Design review of a minibinder against a DUF4224 domain-containing protein

The target is a DUF4224 domain-containing protein, and the chain used here may be just one domain of it.

Target sequence: MIGPVLQFQDLQELCKPGEHPRLATVEAWARKIGLRYTYDGRGGIVTTVDALNAAIGLPAANDGDAYPPDLV

Its binding site combines helices with neighbouring loops, and the starting binder is a helical minibinder of 79 residues.

Starting binder sequence: SNRRRAIEHLRRVARRLLSFLERGKMSKEDVRIKLMVDLKAIKNAFQGARDNMEKLRKAKSKEDIIQVLKDLLKELDKQ

In silico complex, binder last:
Amino acid sequence: MIGPVLQFQDLQELCKPGEHPRLATVEAWARKIGLRYTYDGRGGIVTTVDALNAAIGLPAANDGDAYPPDLV
Amino acid sequence: SNRRRAIEHLRRVARRLLSFLERGKMSKEDVRIKLMVDLKAIKNAFQGARDNMEKLRKAKSKEDIIQVLKDLLKELDKQ
Repeated sequence: MIGPVLQFQDLQELCKPGEHPRLATVEAWARKIGLRYTYDGRGGIVTTVDALNAAIGLPAANDGDAYPPDLV
Repeated sequence: SNRRRAIEHLRRVARRLLSFLERGKMSKEDVRIKLMVDLKAIKNAFQGARDNMEKLRKAKSKEDIIQVLKDLLKELDKQ
């Protein structure tokens, strides 16, 4: 199930699949694409699916058809 | 069912991403990012999710990503 939150591991995979890049690399990537994020208190960053959609230009208006919450 | 609704939603998203990519409204990297997130979200509802994520990981060009989207849409239409 995808929740509204993308954890650091999720962002590492989006940034450099299969490589587990360090915080500095993932943070630079997030800033480059315009992704808003916060520090997770565990040495990484965290964000939301809404923030990702906004960063890549897909407005939240499509979220009326969001995935059902109990997919799993 | 929630499974059917999830597959219908992914199909709508994939169709929109393909259109935006072909029309130059989104970069290939932004399309890859969004599609990876959505495939991960539905991997327990859609058996083809893991294979399609791997295809995206290996895709290098815009044309590669277009082909992944087209094949994915055909796969989703069979659901």

On the target's helices, Leu14, Trp29, Leu52 and Ile56 offer nonpolar surface, and Asp10 offers a negative charge. Its loops contribute Pro17, Leu58, Asp65 and Tyr67. The binder starts with its second helix across the helical surface, its first helix toward the target's C-terminal stretch, and its third helix touching target Pro17.

All structures and binding effects described here are computed, not measured. Each variant is made from the current lead, the best design so far, and is compared with it. Replaced residues always belong to the binder.

1. Replacing Ile33 with Met, in the second helix, gives a variant that is predicted to bind better than the starting design. The isoleucine rests against target Trp29 and Leu52. Methionine keeps Trp29 and trades Leu52 for Leu14 and the target's own Ile33, so a longer, unbranched side chain may fit this nonpolar patch more easily. The gain comes despite the loss of a hydrogen bond from binder Asn2 to target Asp70 and a salt bridge from binder Arg12 to target Asp65. Met33 is carried forward.

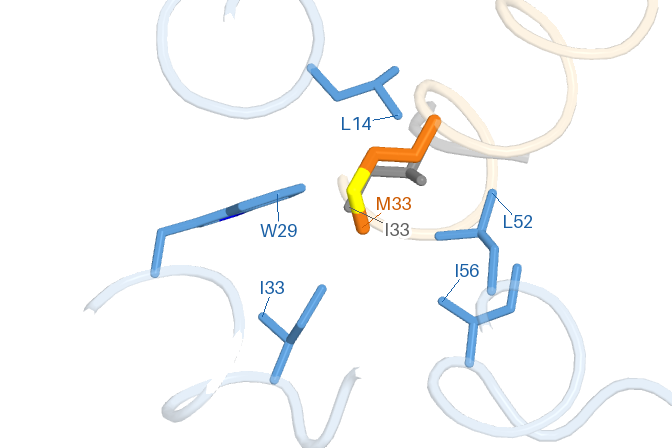
Ile33 to Met beside target Leu14, Trp29, Ile33 and Leu52, with the old side chain in gray, the new one in orange and target residues in blue. Each close-up shows one of several predicted models, with close polar atoms joined by dashes; the description keeps to bonds found in a majority of the models.

2. Lys40 to Arg, in the second helix, is strongly disfavored by the calculation. Lys40 forms a salt bridge with target Asp10, whereas the variant cannot be placed reliably on the target. Arginine preserves the charge, so its bulkier tip may be hard to accommodate in this particular lead, but there are no dependable contacts to confirm that. Lys40 stays.

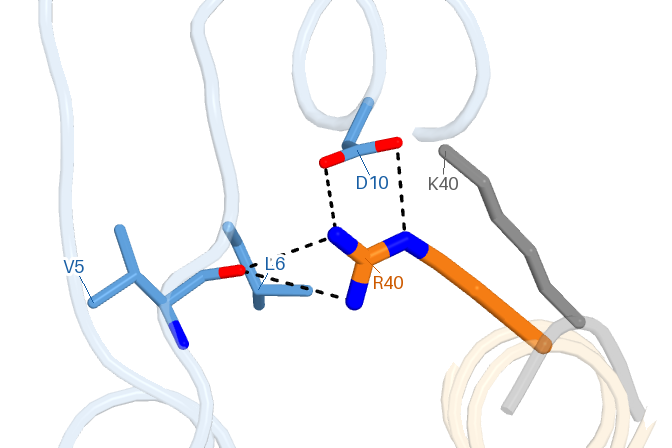
Lys40 to Arg, shown with target Val5, Leu6 and Asp10.

3. With Arg5 to Tyr in the first helix and Asp38 to Trp in the second, the design is predicted to bind far worse. Arg5 only grazes target Pro68, while Asp38 lies against target Tyr67 and hydrogen-bonds to it. The variant has no trustworthy bound arrangement. Exchanging a small hydrogen-bond acceptor for a large indole is a plausible cause, though the replacements are not separated. Neither is kept.

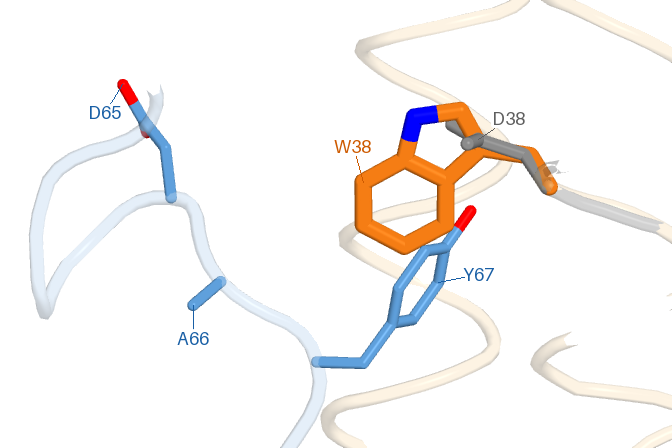
Asp38 to Trp near target Asp65, Ala66 and Tyr67, with the variant laid onto the earlier design's pose.

4. Asp30 to Ile, early in the second helix, is predicted to bind much worse. Asp30 sits against target Ile56, which might seem to invite a nonpolar partner, yet the isoleucine variant yields no convincing complex. That contact does not explain so large a loss. The current lead stands.

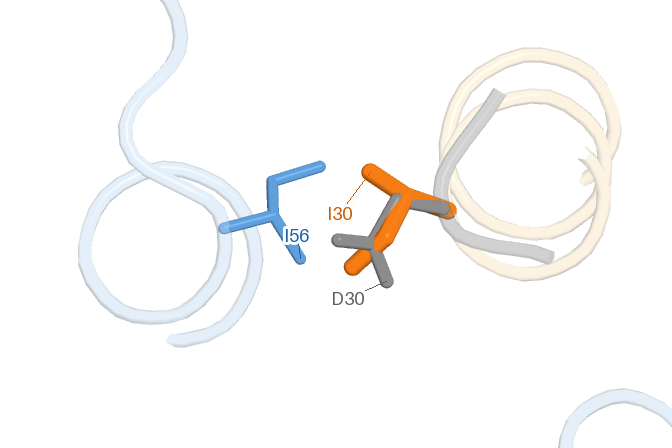
Asp30 to Ile next to target Ile56.

5. Asn2 to Leu in the first helix, combined with Asp30 to Ser and Val37 to Leu in the second, is disfavored by the calculation. In the current lead, Asn2 touches target Pro68, Asp30 meets target Ile56, and Val37 nestles among target Leu6, Leu14 and Leu52. The variant's placement is uncertain. A larger side chain at position 37 could crowd those leucines, but any of the replacements might be responsible, and all are dropped.

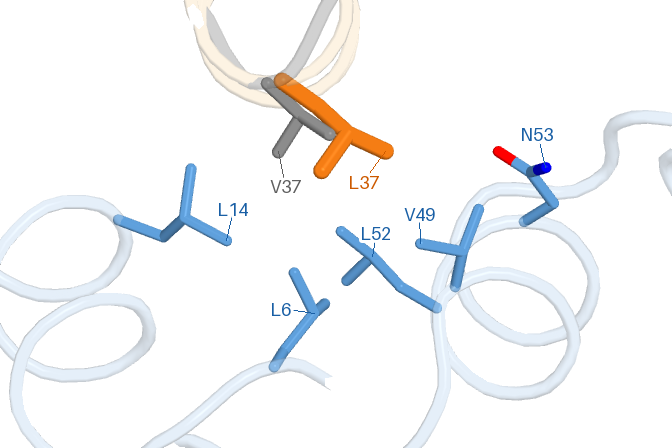
Val37 to Leu among target Leu6, Leu14, Val49, Leu52 and Asn53.

6. Val37 to Glu, on its own, is predicted to bind far worse. Valine's contacts with target Leu6, Leu14 and Leu52 give way to a complex too uncertain to interpret. The likely problem is burying a carboxylate among leucines, where it would shed water without gaining a polar partner. Val37 is retained.

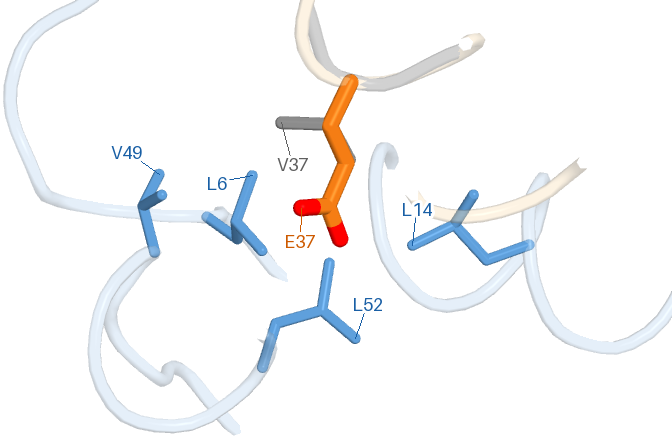
Val37 to Glu with target Leu6, Leu14, Val49 and Leu52, the variant superimposed on the earlier design's pose.

7. Changing Lys40 to Leu leaves predicted binding about the same. Leucine gives up the salt bridge and instead lies against target Asp10 and Leu14. The binder shifts, so that its Lys43 pairs with Asp10 and its Met36 meets Leu14. Meanwhile binder His9, Phe20 and Met26 lose contact with target Ala66, Leu58 and Ile56, respectively. The gains and losses appear to cancel, with a neighbouring lysine taking over the charge pairing. The replacement is not adopted.

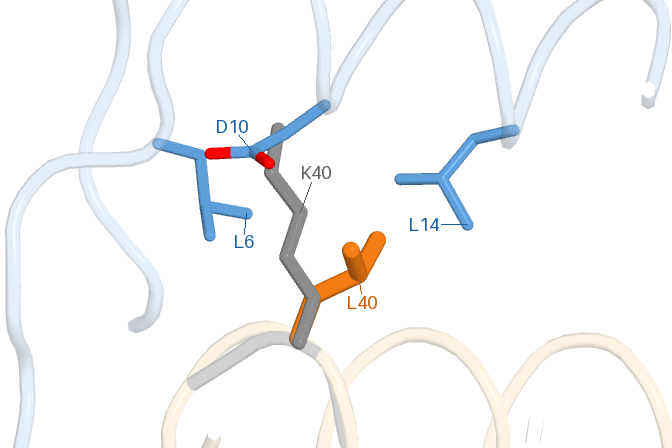
Lys40 to Leu beside target Leu6, Asp10 and Leu14, with the old binder laid onto the new pose.

8. Leu10 to Val, in the first helix, is predicted to bind worse. Leucine only brushes target Tyr67, and valine makes fuller contact with it. Binder Asn2 also regains its hydrogen bond to target Asp70, and binder Ala6 meets target Leu71. These gains do not account for the result. Valine's lower helix propensity or smaller size may carry a cost within the binder itself. Leu10 remains.

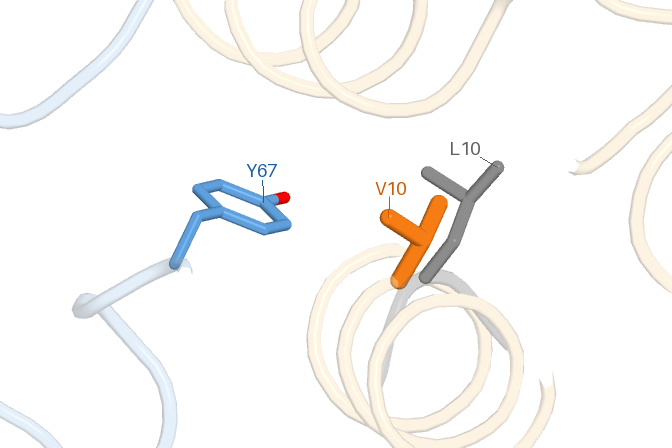
Leu10 to Val alongside target Tyr67.

9. Arg12 to Leu and Arg16 to Lys in the first helix, together with Met26 to Val in the following loop, are disfavored by the calculation. Neither arginine holds a consistent target contact in the current lead, whereas Met26 lies against target Ile56 and Leu58. No reliable binding geometry emerges for the variant. Valine may be too short to stand in for methionine, although the arginine replacements could also contribute. None is carried forward.

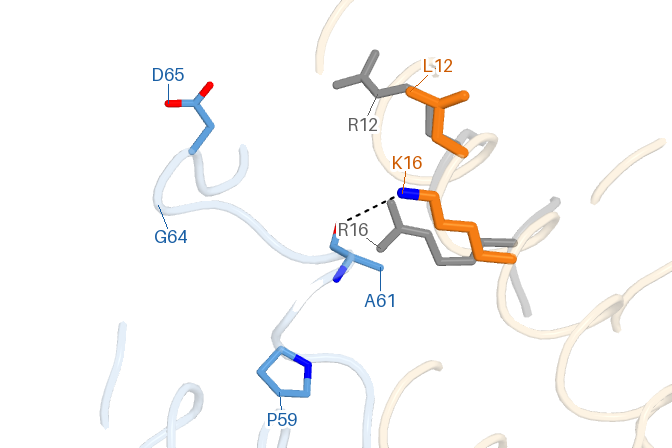
Arg16 to Lys and Arg12 to Leu, with target Pro59, Ala61, Gly64 and Asp65.

10. Asp38 to Glu is predicted to bind worse. Glutamate preserves aspartate's packing and hydrogen bond with target Tyr67 and adds a backbone hydrogen bond to that residue. Elsewhere, binder Asn2 bonds to target Asp70 and binder Met36 meets target Leu14, while binder Met26 loses target Ile56. The contacts offer no clear reason for the decline, and Asp38 stays.

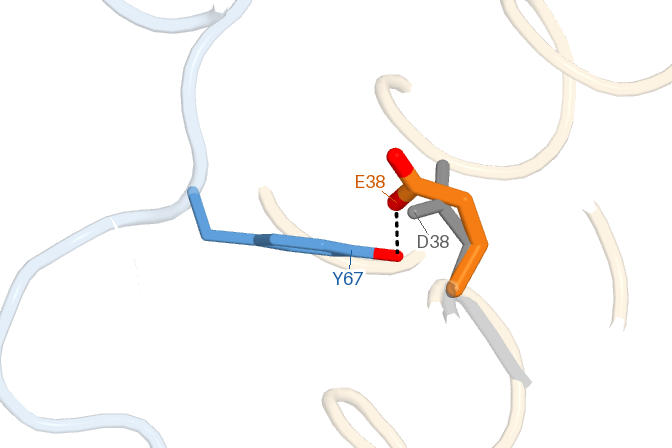
Asp38 to Glu, shown with target Tyr67.

11. Asp38 to Leu is heavily disfavored by the calculation. Leucine's side chain cannot reproduce aspartate's hydrogen bond to target Tyr67, and the variant has no well-defined position on the target. Taken with the tryptophan and glutamate variants, this suggests that the current lead prefers a small polar group here. The replacement is discarded.

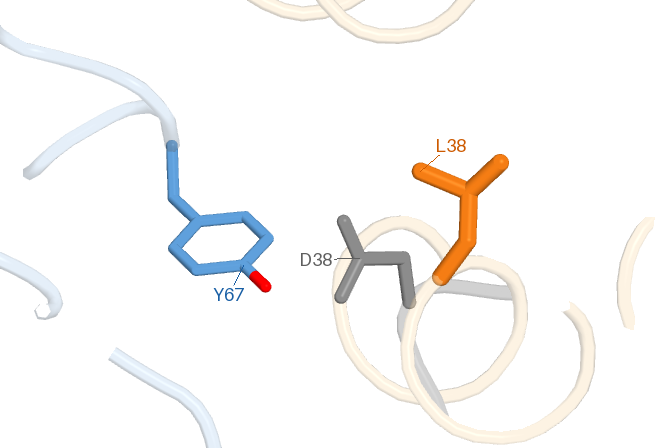
Asp38 to Leu, shown with target Tyr67.

12. A variant carrying Arg5 to Lys, Lys34 to Tyr and Val37 to Leu is predicted to bind far worse. Arg5 is peripheral, but Lys34, in the second helix, hydrogen-bonds to target Asn53 and runs along target Ile56 and Leu58. Val37 occupies the target's leucine cluster. The new complex is too uncertain to assign contacts. Added bulk at positions 34 and 37 may prevent the helix from seating, though no replacement is isolated. The current lead is unchanged.

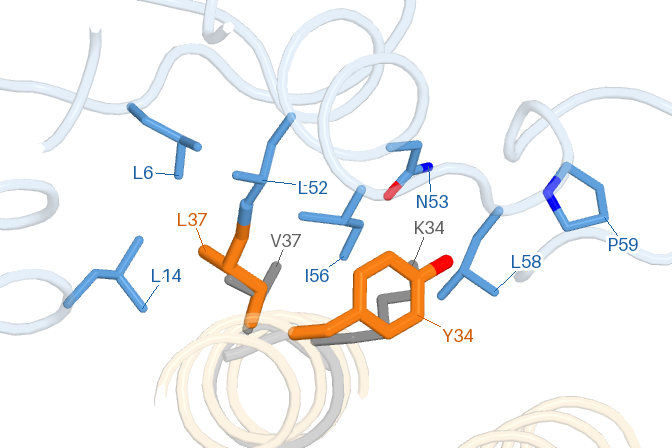
Lys34 to Tyr and Val37 to Leu, with target Leu6, Leu14, Leu52, Asn53, Ile56 and Leu58.

13. His9 to Arg in the first helix, with Met36 to Tyr and Ala45 to Ser in the second, is favored by the calculation. Arg9 keeps histidine's hydrogen bond to the backbone of target Asp65 and its packing along Asp65, Ala66 and Tyr67, and adds a hydrogen bond to Tyr67. Where Met36 only skims target Leu14, Tyr36 lies across target Asp10, Glu13 and Leu14 and hydrogen-bonds to Asp10. Ser45 lightly touches target Leu71, whereas alanine has no lasting contact. Binder Met33 exchanges target Trp29 for Leu52, binder Val37 gains target Val49, and binder Phe20 and Met26 lose target Leu58 and Ile56, respectively. Tyrosine's ring and hydroxyl seem well suited to a surface that is part nonpolar and part acidic, but the credit belongs to the set. All three replacements enter the current lead.

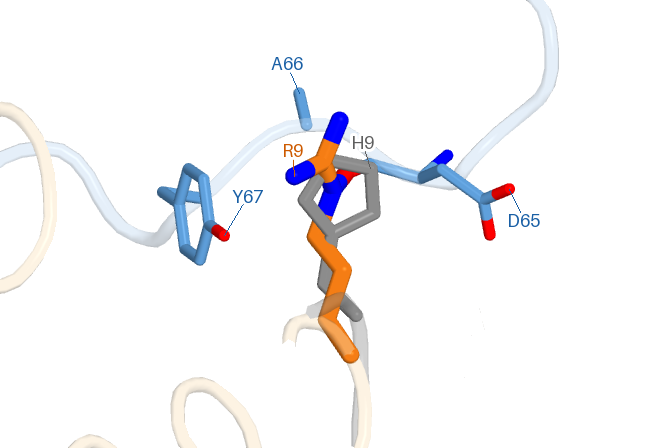
His9 to Arg beside target Asp65, Ala66 and Tyr67.

14. Leu10 to Met paired with Lys40 to Arg is predicted to bind better. Met10 has no persistent target contact, giving up leucine's glancing one with target Tyr67. Arg40 retains lysine's packing and salt bridge with target Asp10 and adds a hydrogen bond to the backbone of target Val5, while binder Met33 loses target Leu52. The same arginine is strongly disfavored in variant 2, so its effect probably depends on Met10 or on the replacements from variant 13, such as Tyr36 one helical turn away. Both Met10 and Arg40 are kept.

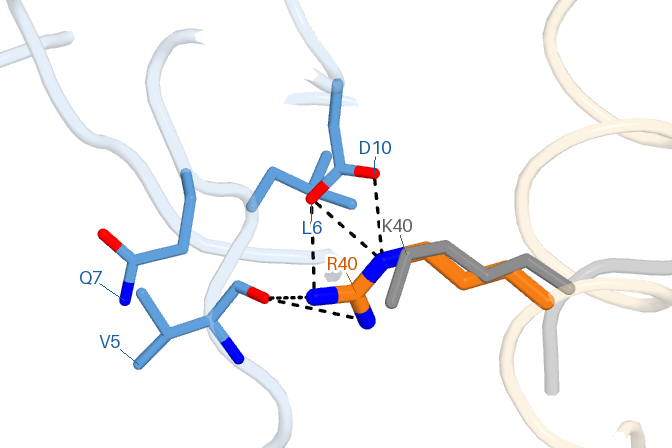
Lys40 to Arg with target Val5, Leu6, Gln7 and Asp10.

15. Asp38 to Glu, made in this newer lead, is neither favored nor disfavored by the calculation. Neither acid now engages the target consistently, which may explain why the extra length matters less than in variant 10. Binder Met33 regains target Trp29, and binder Lys34 regains its hydrogen bond to target Asn53, without a net predicted benefit. Asp38 is retained.

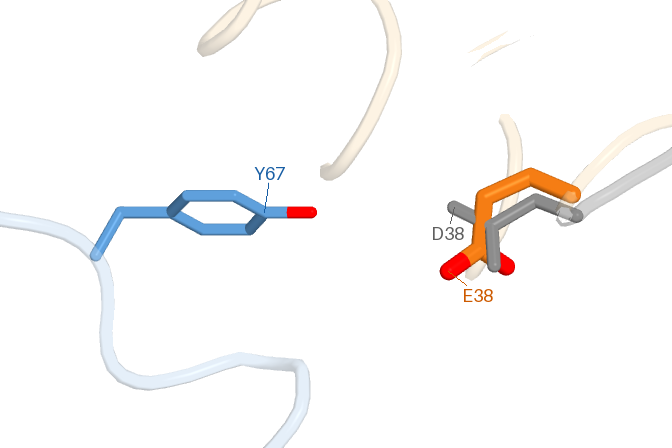
Asp38 to Glu, drawn with target Tyr67.

16. With Val13 to Ile in the first helix, the design is predicted to bind about as well as before. Valine makes only marginal contact with target Asp65 and Tyr67, and isoleucine does the same with target Gly64 and Tyr67. The added carbon apparently buries little surface, and the current lead keeps Val13.

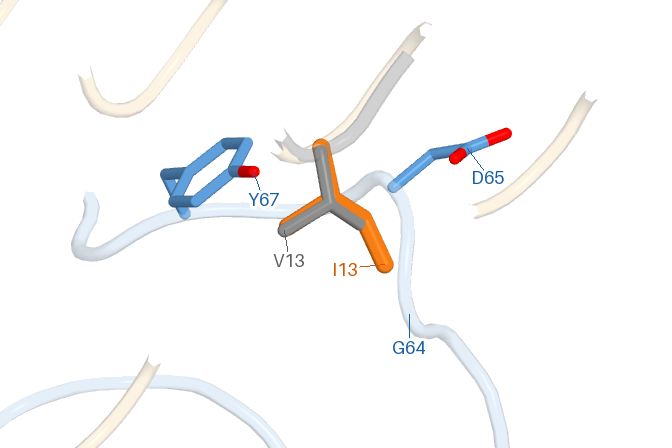
Val13 to Ile near target Gly64, Asp65 and Tyr67.

17. Phe20 to Tyr, also in the first helix, makes little difference to predicted binding. In the current lead, Phe20 rests on target Tyr67 and Leu71, whereas tyrosine rests on target Pro59. One ring contact seems to substitute for another, and the new hydroxyl finds no hydrogen-bond partner on the target. Phe20 stays.

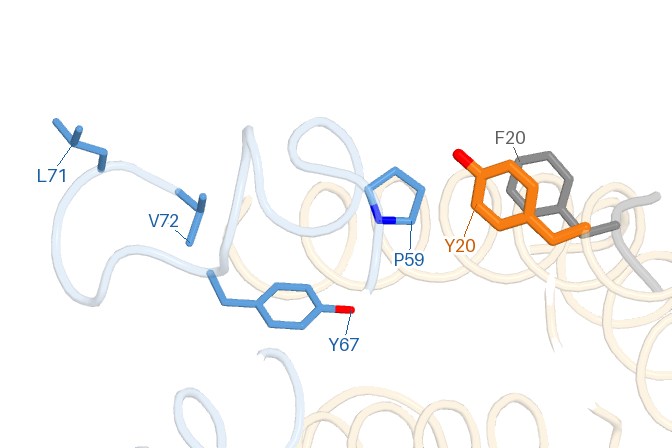
Phe20 to Tyr with target Pro59, Tyr67, Leu71 and Val72.

18. Arg57 to Ser, in the third helix, is predicted to bind better. Arginine forms a salt bridge with target Glu13 and leans on target Pro17, while serine simply hydrogen-bonds to Glu13. The contacts alone do not explain the gain. A short polar side chain may allow a closer approach, or lose less freedom of movement on binding. Ser57 is adopted.

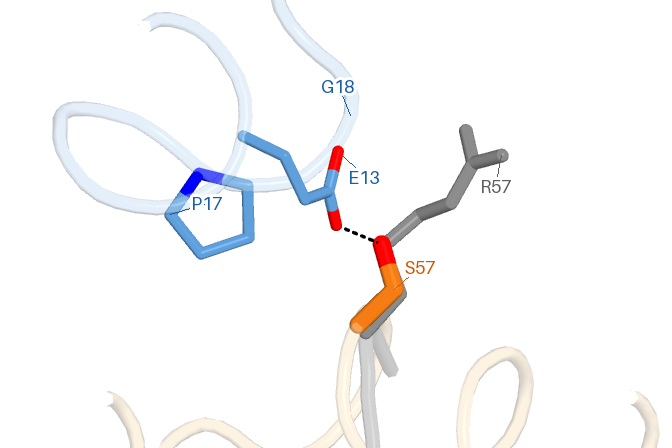
Arg57 to Ser beside target Glu13, Pro17 and Gly18.

Variant 18 is the best design overall and is predicted to bind far better than the starting design, with a confidently modelled interface. It carries His9 to Arg, Leu10 to Met, Ile33 to Met, Met36 to Tyr, Lys40 to Arg, Ala45 to Ser and Arg57 to Ser.

Final binder sequence: SNRRRAIERMRRVARRLLSFLERGKMSKEDVRMKLYVDLRAIKNSFQGARDNMEKLSKAKSKEDIIQVLKDLLKELDKQ

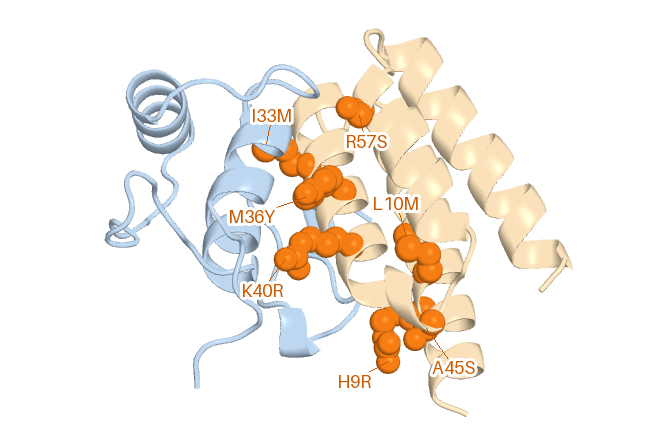
The whole final complex, with the target in pale blue, the binder in pale orange and the side chains that differ from the start as orange spheres.

The predictions favor a binder whose second helix lays nonpolar side chains on the target's leucine-rich surface. In the final model, flexible Met33 meets target Leu14, and compact Val37 sits against target Leu6, Val49 and Leu52. Beside this core, they favor side chains that both pack and make polar bonds: binder Tyr36 and Arg40 converge on target Asp10, although each is adopted only in combination with other replacements. Binder Arg32 bonds to the backbone of target Leu14, and a small hydrogen-bonding residue at binder position 57 suits target Glu13.

On the other flank, the predictions support keeping binder Met26, Asp30 and Lys34 against the patch formed by target Ile56 and Leu58. The binder's first helix ends up offering Arg12 and Arg16 to target Asp65, and an aromatic ring at position 20 to target Tyr67 and Leu71. Those pairings vary between leads, and binder Arg9 is not among the final contacts, so they are a less certain guide.

The calculation argues against an acid at binder position 37, isoleucine at 30, valine at 10, and a nonpolar residue at 38 while that position bonds to target Tyr67. Leucine at 37, tyrosine at 34 and valine at 26 also warrant caution, though the evidence comes only from combined replacements. Added contacts do not reliably improve predicted binding, and a replacement disfavored in one lead can be part of a favored variant once its surroundings change.